Side-chain substitutions in a minibinder against the acetyltransferase PseH

The binder covers a surface near the amino terminus of the acetyltransferase PseH, formed mainly by two helices on which aromatic and aliphatic side chains lie among charged ones. The binder itself is a three-helix protein of 65 residues. All structures and effects on binding described here come from computation, and none has been measured.

Target sequence: MIKLKNFTELNSQEIELIFKWRNHPDINQFMKTKYIDFEEHLRFLKKLHQDSSKKYFLVFQDEQIIGVIDFVNITTKSCEFGLYAKPNLKGVGQILMNEIIKYAFENLKVNTLKAYVFKDNRKALKLYQQNHFTIYDEDKDFYHICLKQSDCKALPS

Starting binder sequence: NQEEEDRALFKELRKQARENGISDPGALFRRFEETGDLEARRLFRQAVRIFKSVYREYGVMPPKN

This is the structural model for those sequences.
């Protein structure tokens, strides 16, 4: 059973965990700022209470934490998404992707999911292609990908 | 304004943390990660609980008082 826990509802142990993960090399290498200090992390969590354009979730499978999914730049029509697995946990990418697609189209009620993906991130590209994402643009370092709800015939709008 | 609210919040956080013997939660976290110092982790977690208490009292979602 999959559960999503909003970052605004995390207890102190869970806040410690995501602070550890945010500063973990496997995760922070893709972040704008490699290291985040304690007060910056807490300020981020505080701002999530007030910022309707962002939602971050800790993901549980059968009461085990498997990763994080997030939505940013949420509008009435689209949002950007991100995900990462618990460090050293393998095989959960499709599970996290399923929860992103479900939440975006069913809860946020957007019609388009977007992301940027490094051109050499073959694992992520394979996952997104398997989920029917298409490349609609690119820049020096990234492919720009999207998934439209109209391409997901089984999902309610 | 948001900057003044944050400044007041973190001032109170630092005050209450110092009252509990905690001056640098980031350093405590790093000490735990590097050495396994369980007391450092306990103090780090206490600082997080202090934040939640202070935030609830002075934040967007005040406590029941």
């Amino acid at each position: 059973m999959i559960k999503l826990k909003n970052f605004t509802e995390l207890n102190s142990q869970e806040i410690e965990l995501i602070f550890k993960w945010r500063n973990h090399p496997d995760i922070n290498q893709f972040m704008k700022t490699k290291y985040i200090d304690f007060e910056e992390h807490l300020r981020f969590l505080k701002k999530l209470h007030q910022d309707s354009s962002k939602k971050y979730f800790l993901v549980f499978q059968d009461e085990q934490i498997i990763g994080v999914i997030d939505f940013v730049n949420i509008t009435t029509k689209s949002c950007e998404f991100g995900l990462y697995a618990k460090p050293n946990l393998k095989g959960v990418g499709q599970i996290l992707m399923n929860e992103i697609i479900k939440y975006a189209f069913e809860n946020l009620k957007v019609n388009t999911l977007k992301a940027y993906v490094f051109k050499d991130n073959r694992k992520a590209l394979k996952l997104y292609q398997q989920n029917h994402f298409t490349i609609y643009d690119e820049d020096k370092d990234f492919y720009h990908i999207c998934l439209k709800q109209s391409d997901c015939k089984a999902l309610p709008s | 304004n948001q900057e003044e609210e944050d400044r007041a919040l973190f001032k109170e956080l630092r005050k209450q943390a110092r009252e509990n013997g905690i001056s640098d939660p980031g350093a405590l976290f790093r000490r735990f990660e590097e050495t396994g110092d369980l007391e450092a982790r306990r103090l780090f977690r206490q600082a997080v609980r202090i934040f939640k208490s202070v935030y609830r009292e002075y934040g967007v979602m005040p406590p029941k008082n």

Each mutant is built on, and compared with, the best design up to that point, called the parent sequence.

1. For A47F, the prediction is much worse binding. Ala47, in the binder's third helix, only grazes the target's Phe38, and with phenylalanine there the binder can no longer be placed reliably. The position probably has too little room for a ring, and alanine stays.

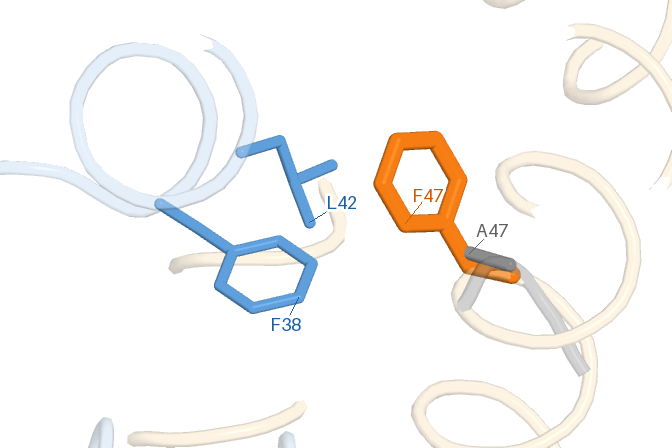
A47F beside target Phe38 and Leu42, with the old side chain in gray, the new one in orange and target residues in blue. The close-ups each come from a single predicted structure, whose polar contacts are dashed; the discussion ignores those that don't recur across predictions.

2. Engineered into the parent sequence, the L9F mutation tightens predicted binding. Both side chains at this first-helix position rest against the target's Lys46, and elsewhere binder Tyr55 gains a hydrogen bond to target His49. The broad ring may cover the hydrocarbon part of the lysine better than leucine does. L9F is carried forward.

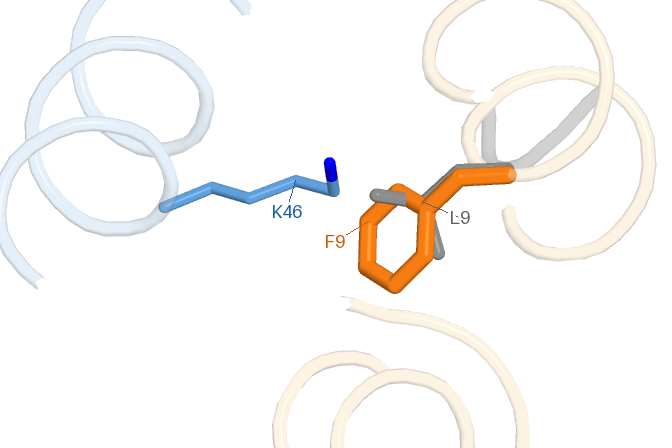
L9F beside target Lys46.

3. The expected effect of P25V is to weaken binding greatly. Pro25, in the binder's second helix, lies against the target's Phe38, whereas the valine mutant has no dependable bound arrangement. The two residues are similar in size and both nonpolar, which suggests that proline's ring shape or its restraint on the backbone matters. Proline is retained.

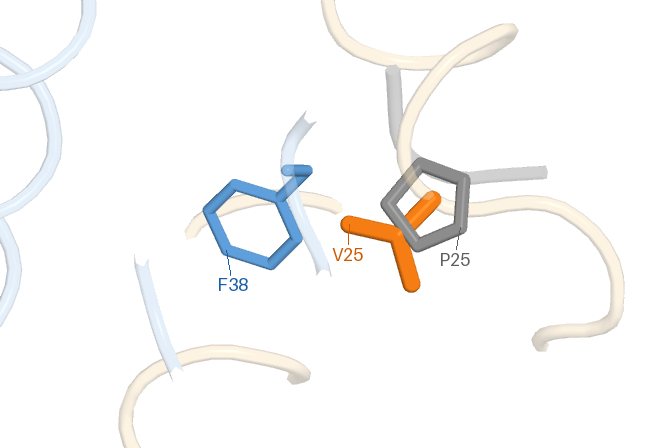
P25V beside target Phe38.

4. The F51M mutant is modelled to bind less tightly than the parent sequence. Methionine keeps the contact that this third-helix position makes with target Leu42, while a salt bridge between binder Glu33 and target Lys20 is lost elsewhere. A flexible chain plausibly fills this nonpolar site less well than a rigid ring, and Phe51 stays.

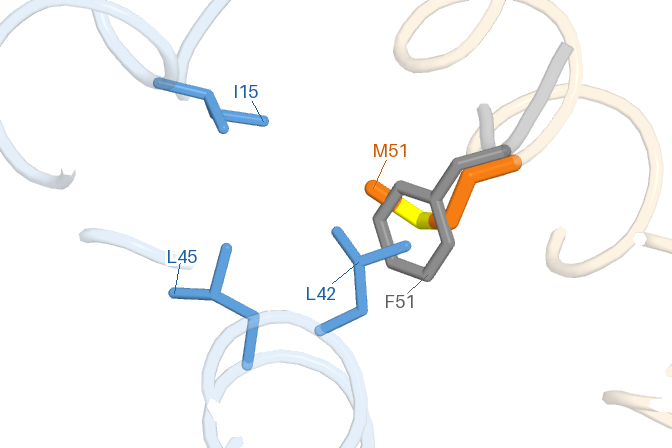
F51M with target Ile15, Leu42 and Leu45.

5. In short, F44H is predicted to bind far worse. Phe44, on the binder's third helix, sits against Glu16, Phe19 and Phe38 of the target, and with histidine no credible complex emerges. The smaller, more polar ring appears to be a poor partner for the target's phenylalanines. The mutation is dropped.

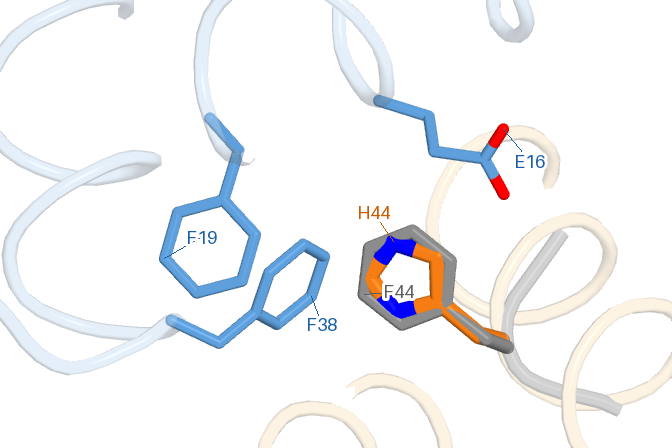
F44H with target Glu16, Phe19 and Phe38.

6. Introduced into the parent sequence, V48I strengthens computed binding. Val48, a turn along the third helix from Phe44, touches Ser12, Ile15 and Phe38 of the target. Isoleucine keeps these neighbours and also reaches target Glu16, while binder Phe51 gains contact with target Lys46. The extra carbon probably fills spare space without changing the branched, nonpolar character of the site. V48I joins the parent sequence.

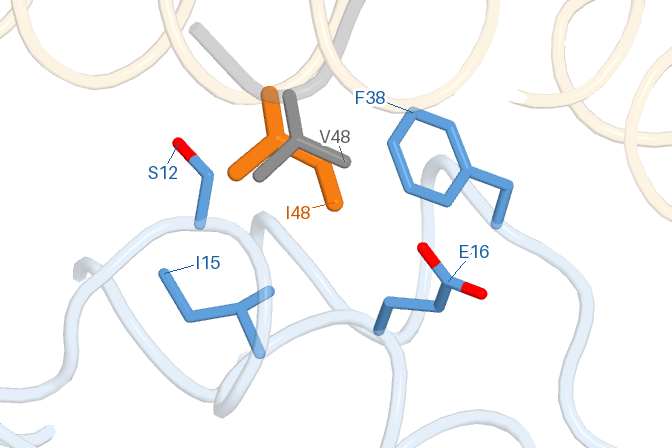
V48I with target Ser12, Ile15, Glu16 and Phe38.

7. What A47W does to predicted binding is weaken it severely. Alanine's light touch on target Phe38 gives way to a binder with no well-defined position on the target. Together with the phenylalanine result, this suggests that a small residue here lets the third helix approach closely. Ala47 remains.

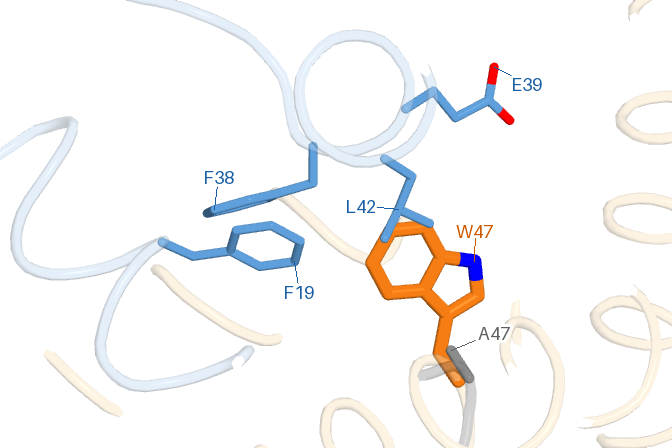
A47W with target Phe19, Phe38, Glu39 and Leu42.

8. The R41V mutant is expected to bind about as tightly as the parent sequence. Arg41, in the binder's third helix, lies against target Glu16 and forms a salt bridge with it, whereas valine hardly reaches it. Binder Glu33 also loses its hold on target Lys20, and binder Arg45 its contact with target Gln13, but binder Arg30 gains a hydrogen bond to target Tyr35. Either the gain offsets the losses or these contacts contribute little. The mutation is not adopted.

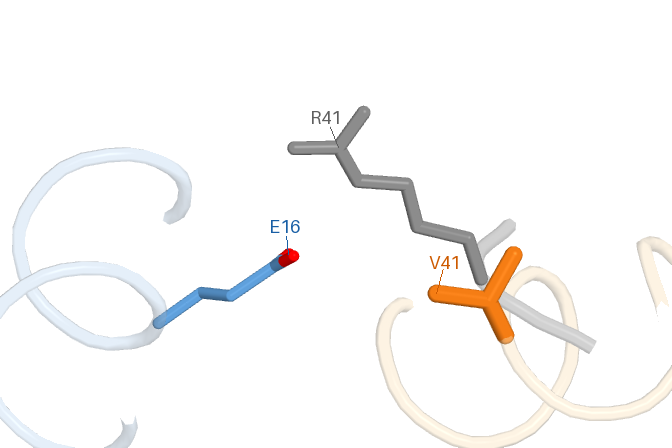
R41V beside target Glu16.

9. For F44Y, the computed outcome is much poorer binding. Tyrosine still touches target Glu16 and adds a hydrogen bond to it, but gives up the packing on target Phe19 and Phe38. Binder Phe29 and Arg41 lose packing on target Glu16, as does binder Glu33 on target Lys20, although binder Phe51 now meets target Ile15. As with histidine, a polar group on this ring seems to cost more in aromatic contact than it can repay. Phe44 is kept.

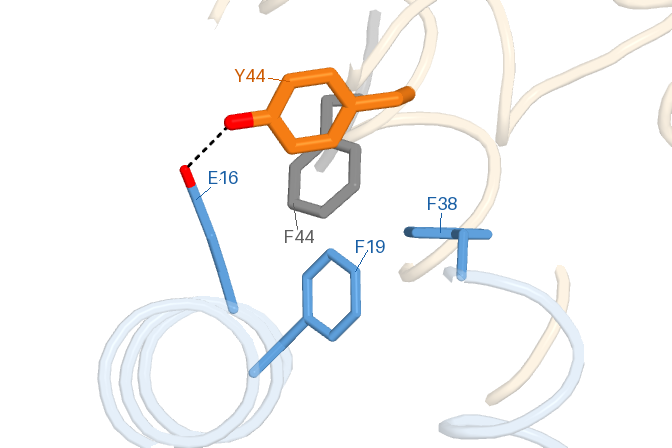
F44Y with target Glu16, Phe19 and Phe38.

10. Placed in the parent sequence, E33Q roughly preserves modelled binding. Glu33, on the binder's second helix, rests against target Lys20 in a salt bridge, and neutral glutamine makes only marginal contact. The ion pair apparently adds little, as is common where water competes for both charges. The parent sequence is unchanged.

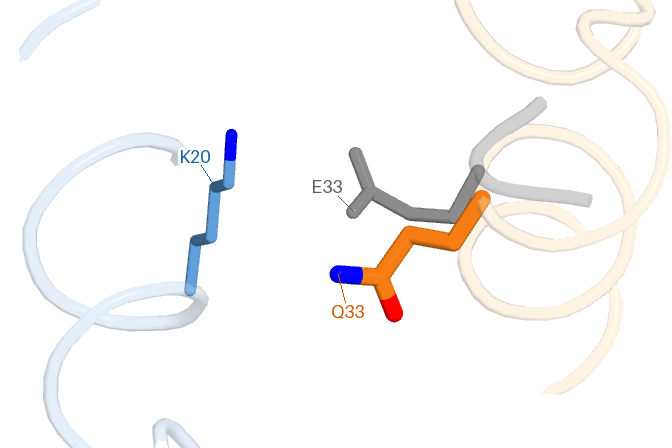
E33Q beside target Lys20.

11. The predicted effect of R45L is to strengthen binding. Arg45, in the binder's third helix, contacts target Gln13 and Glu16 and forms a salt bridge with the latter. Leucine forfeits the bridge but keeps both neighbours and adds target Ser12. Close nonpolar packing seems to be worth more here than charge pairing, even against polar residues. R45L is carried forward.

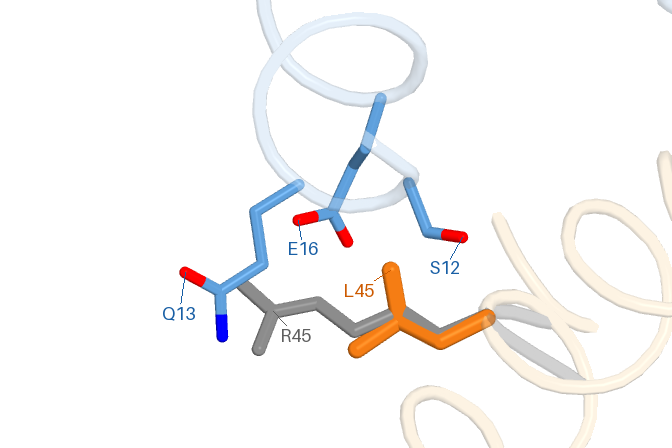
R45L with target Ser12, Gln13 and Glu16.

12. The complex with the F32Y mutant is computed to be about as tight as that with the parent sequence. Either ring at this second-helix position only brushes target Glu16, so the added hydroxyl probably has little to engage or disturb. Phe32 stays.

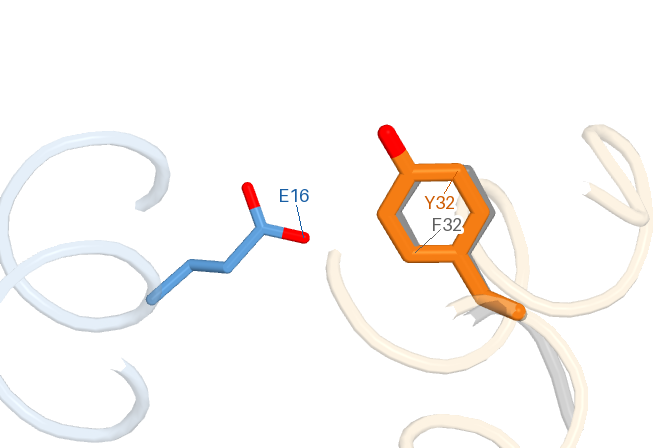
F32Y beside target Glu16.

13. Put briefly, L45D is expected to bind far worse. The binder's Leu45 lies against target Ser12, Gln13 and Glu16, and aspartate leaves no trustworthy placement of the binder. Unlike leucine or arginine, it offers little hydrocarbon for packing, and its negative charge is likely to repel Glu16. Leucine is retained.

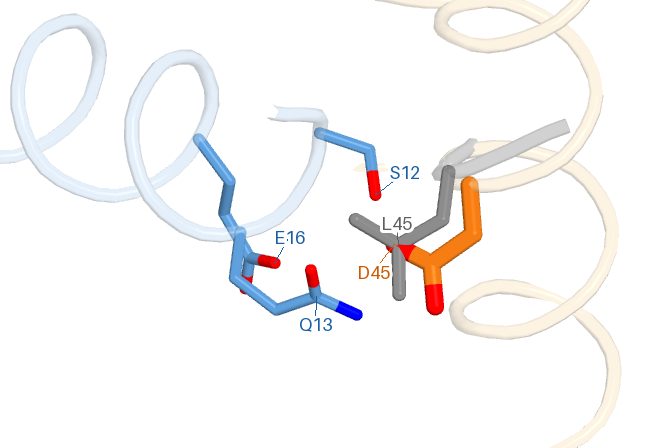
L45D with target Ser12, Gln13 and Glu16.

14. Built into the parent sequence, F29N greatly loosens predicted binding. Phe29, on the binder's second helix, covers target Phe19 and Lys20, while asparagine scarcely meets Phe19. The binder shifts on the target, and its Asp6 loses a salt bridge to target Arg43. The large ring thus appears to help seat the whole binder, and it is kept.

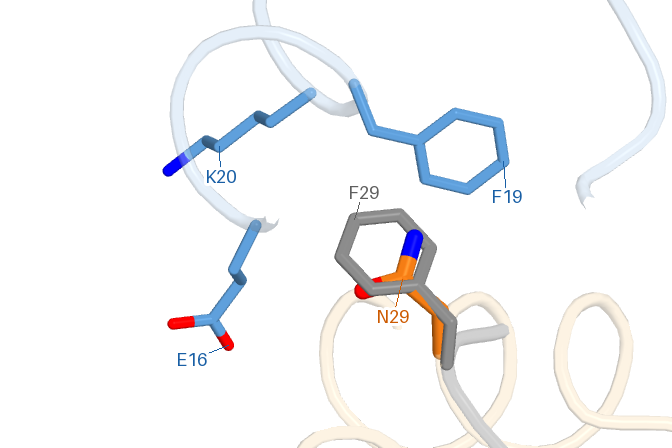
F29N with target Glu16, Phe19 and Lys20.

15. What D6L does to modelled binding is weaken it. Asp6, in the binder's first helix, forms salt bridges with target Arg43 and Lys46. Leucine replaces them with packing on target Lys46 and Lys47, and binder Leu45 loses contact with target Gln13. This basic patch seems to prefer an opposite charge to a nonpolar cover, and Asp6 remains.

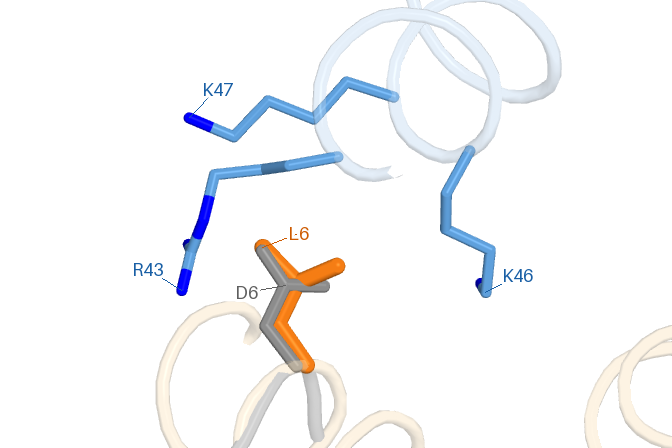
D6L with target Arg43, Lys46 and Lys47.

16. The Y55L mutant is predicted to bind much more tightly than the parent sequence. Tyr55, late in the binder's third helix, lies against target Lys46 and His49 and forms a hydrogen bond with the histidine. Leucine keeps both neighbours without that bond, and Val60 in the binder's following loop now settles on target His49 and Gln50, although binder Asp6 loses its salt bridge to target Arg43. The smaller side chain may make room for the loop to close on the target. Y55L enters the parent sequence.

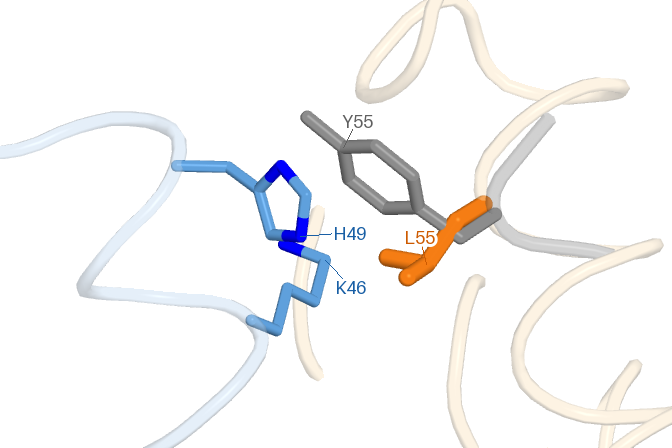
Y55L with target Lys46 and His49.

17. For V60I, the prediction is essentially no change in binding. Isoleucine keeps the loop's contacts with target His49 and Gln50 and extends to target Lys46. The added contact brings no evident benefit, for reasons the contacts alone do not reveal. Val60 stays.

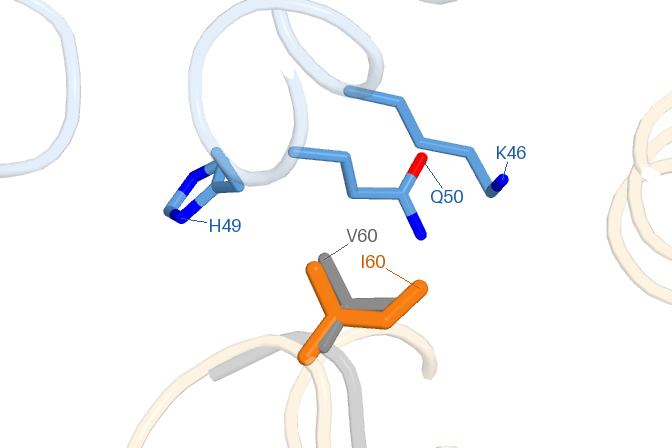
V60I with target Lys46, His49 and Gln50.

18. Engineered into the parent sequence, P25W loosens computed binding. Tryptophan lies against target Phe38 as proline does, but binder Phe29 loses contact with target Glu16. Since both small valine and large tryptophan fall short, proline's particular geometry is a likelier explanation than size. Pro25 is retained.

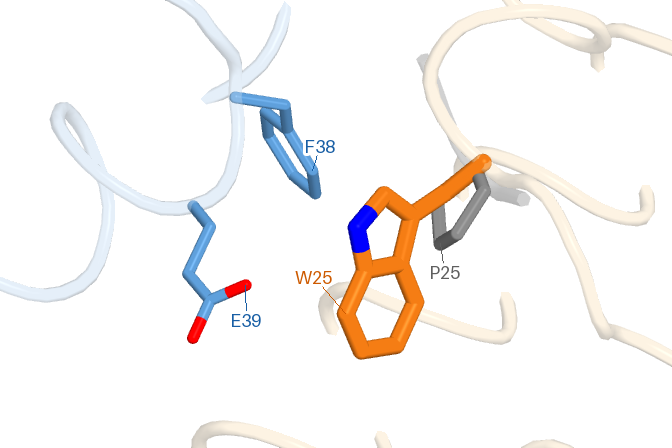
P25W with target Phe38 and Glu39.

The best design overall is L9F+R45L+V48I+Y55L, which is predicted to bind far better than the starting binder.

Final binder sequence: NQEEEDRAFFKELRKQARENGISDPGALFRRFEETGDLEARRLFLQAIRIFKSVLREYGVMPPKN

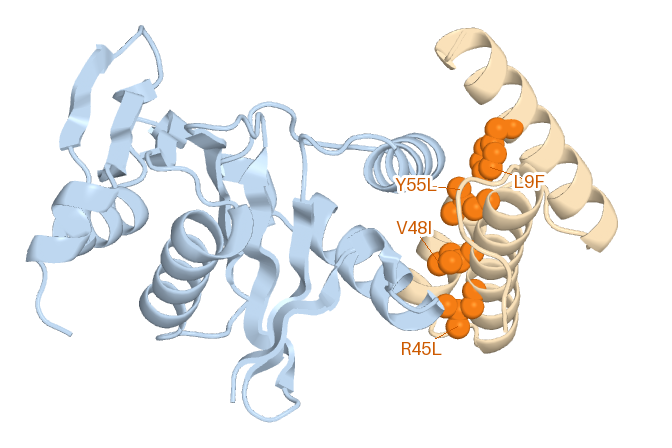
The whole final complex, with the target in pale blue, the binder in pale orange and the side chains of L9F+R45L+V48I+Y55L as orange spheres.

Against this surface of PseH, the predictions favor a closely fitted nonpolar core over the target's Ile15, Phe19, Phe38 and Leu42. The binder supplies it with phenylalanines at positions 29, 44 and 51, isoleucine at 48 and proline at 25, with a small alanine at 47. Around that core they favor phenylalanine at binder position 9 and aspartate at 6, both facing target Lys46, and leucine at 45 against target Ser12 and Glu16. Leucine is also preferred at binder position 55, with valine or isoleucine at 60 covering target His49 and Gln50.

Binder positions 32, 33 and 41 tolerate the substitutions tried, so a salt bridge in the model is not by itself a reason to keep a residue. The changes to avoid in the binder are bulky rings at 47, polar rings at 44, a small polar residue at 29, a negative charge at 45 and valine at 25. Tryptophan at 25, methionine at 51 and leucine at 6 also reduce predicted binding, though less severely.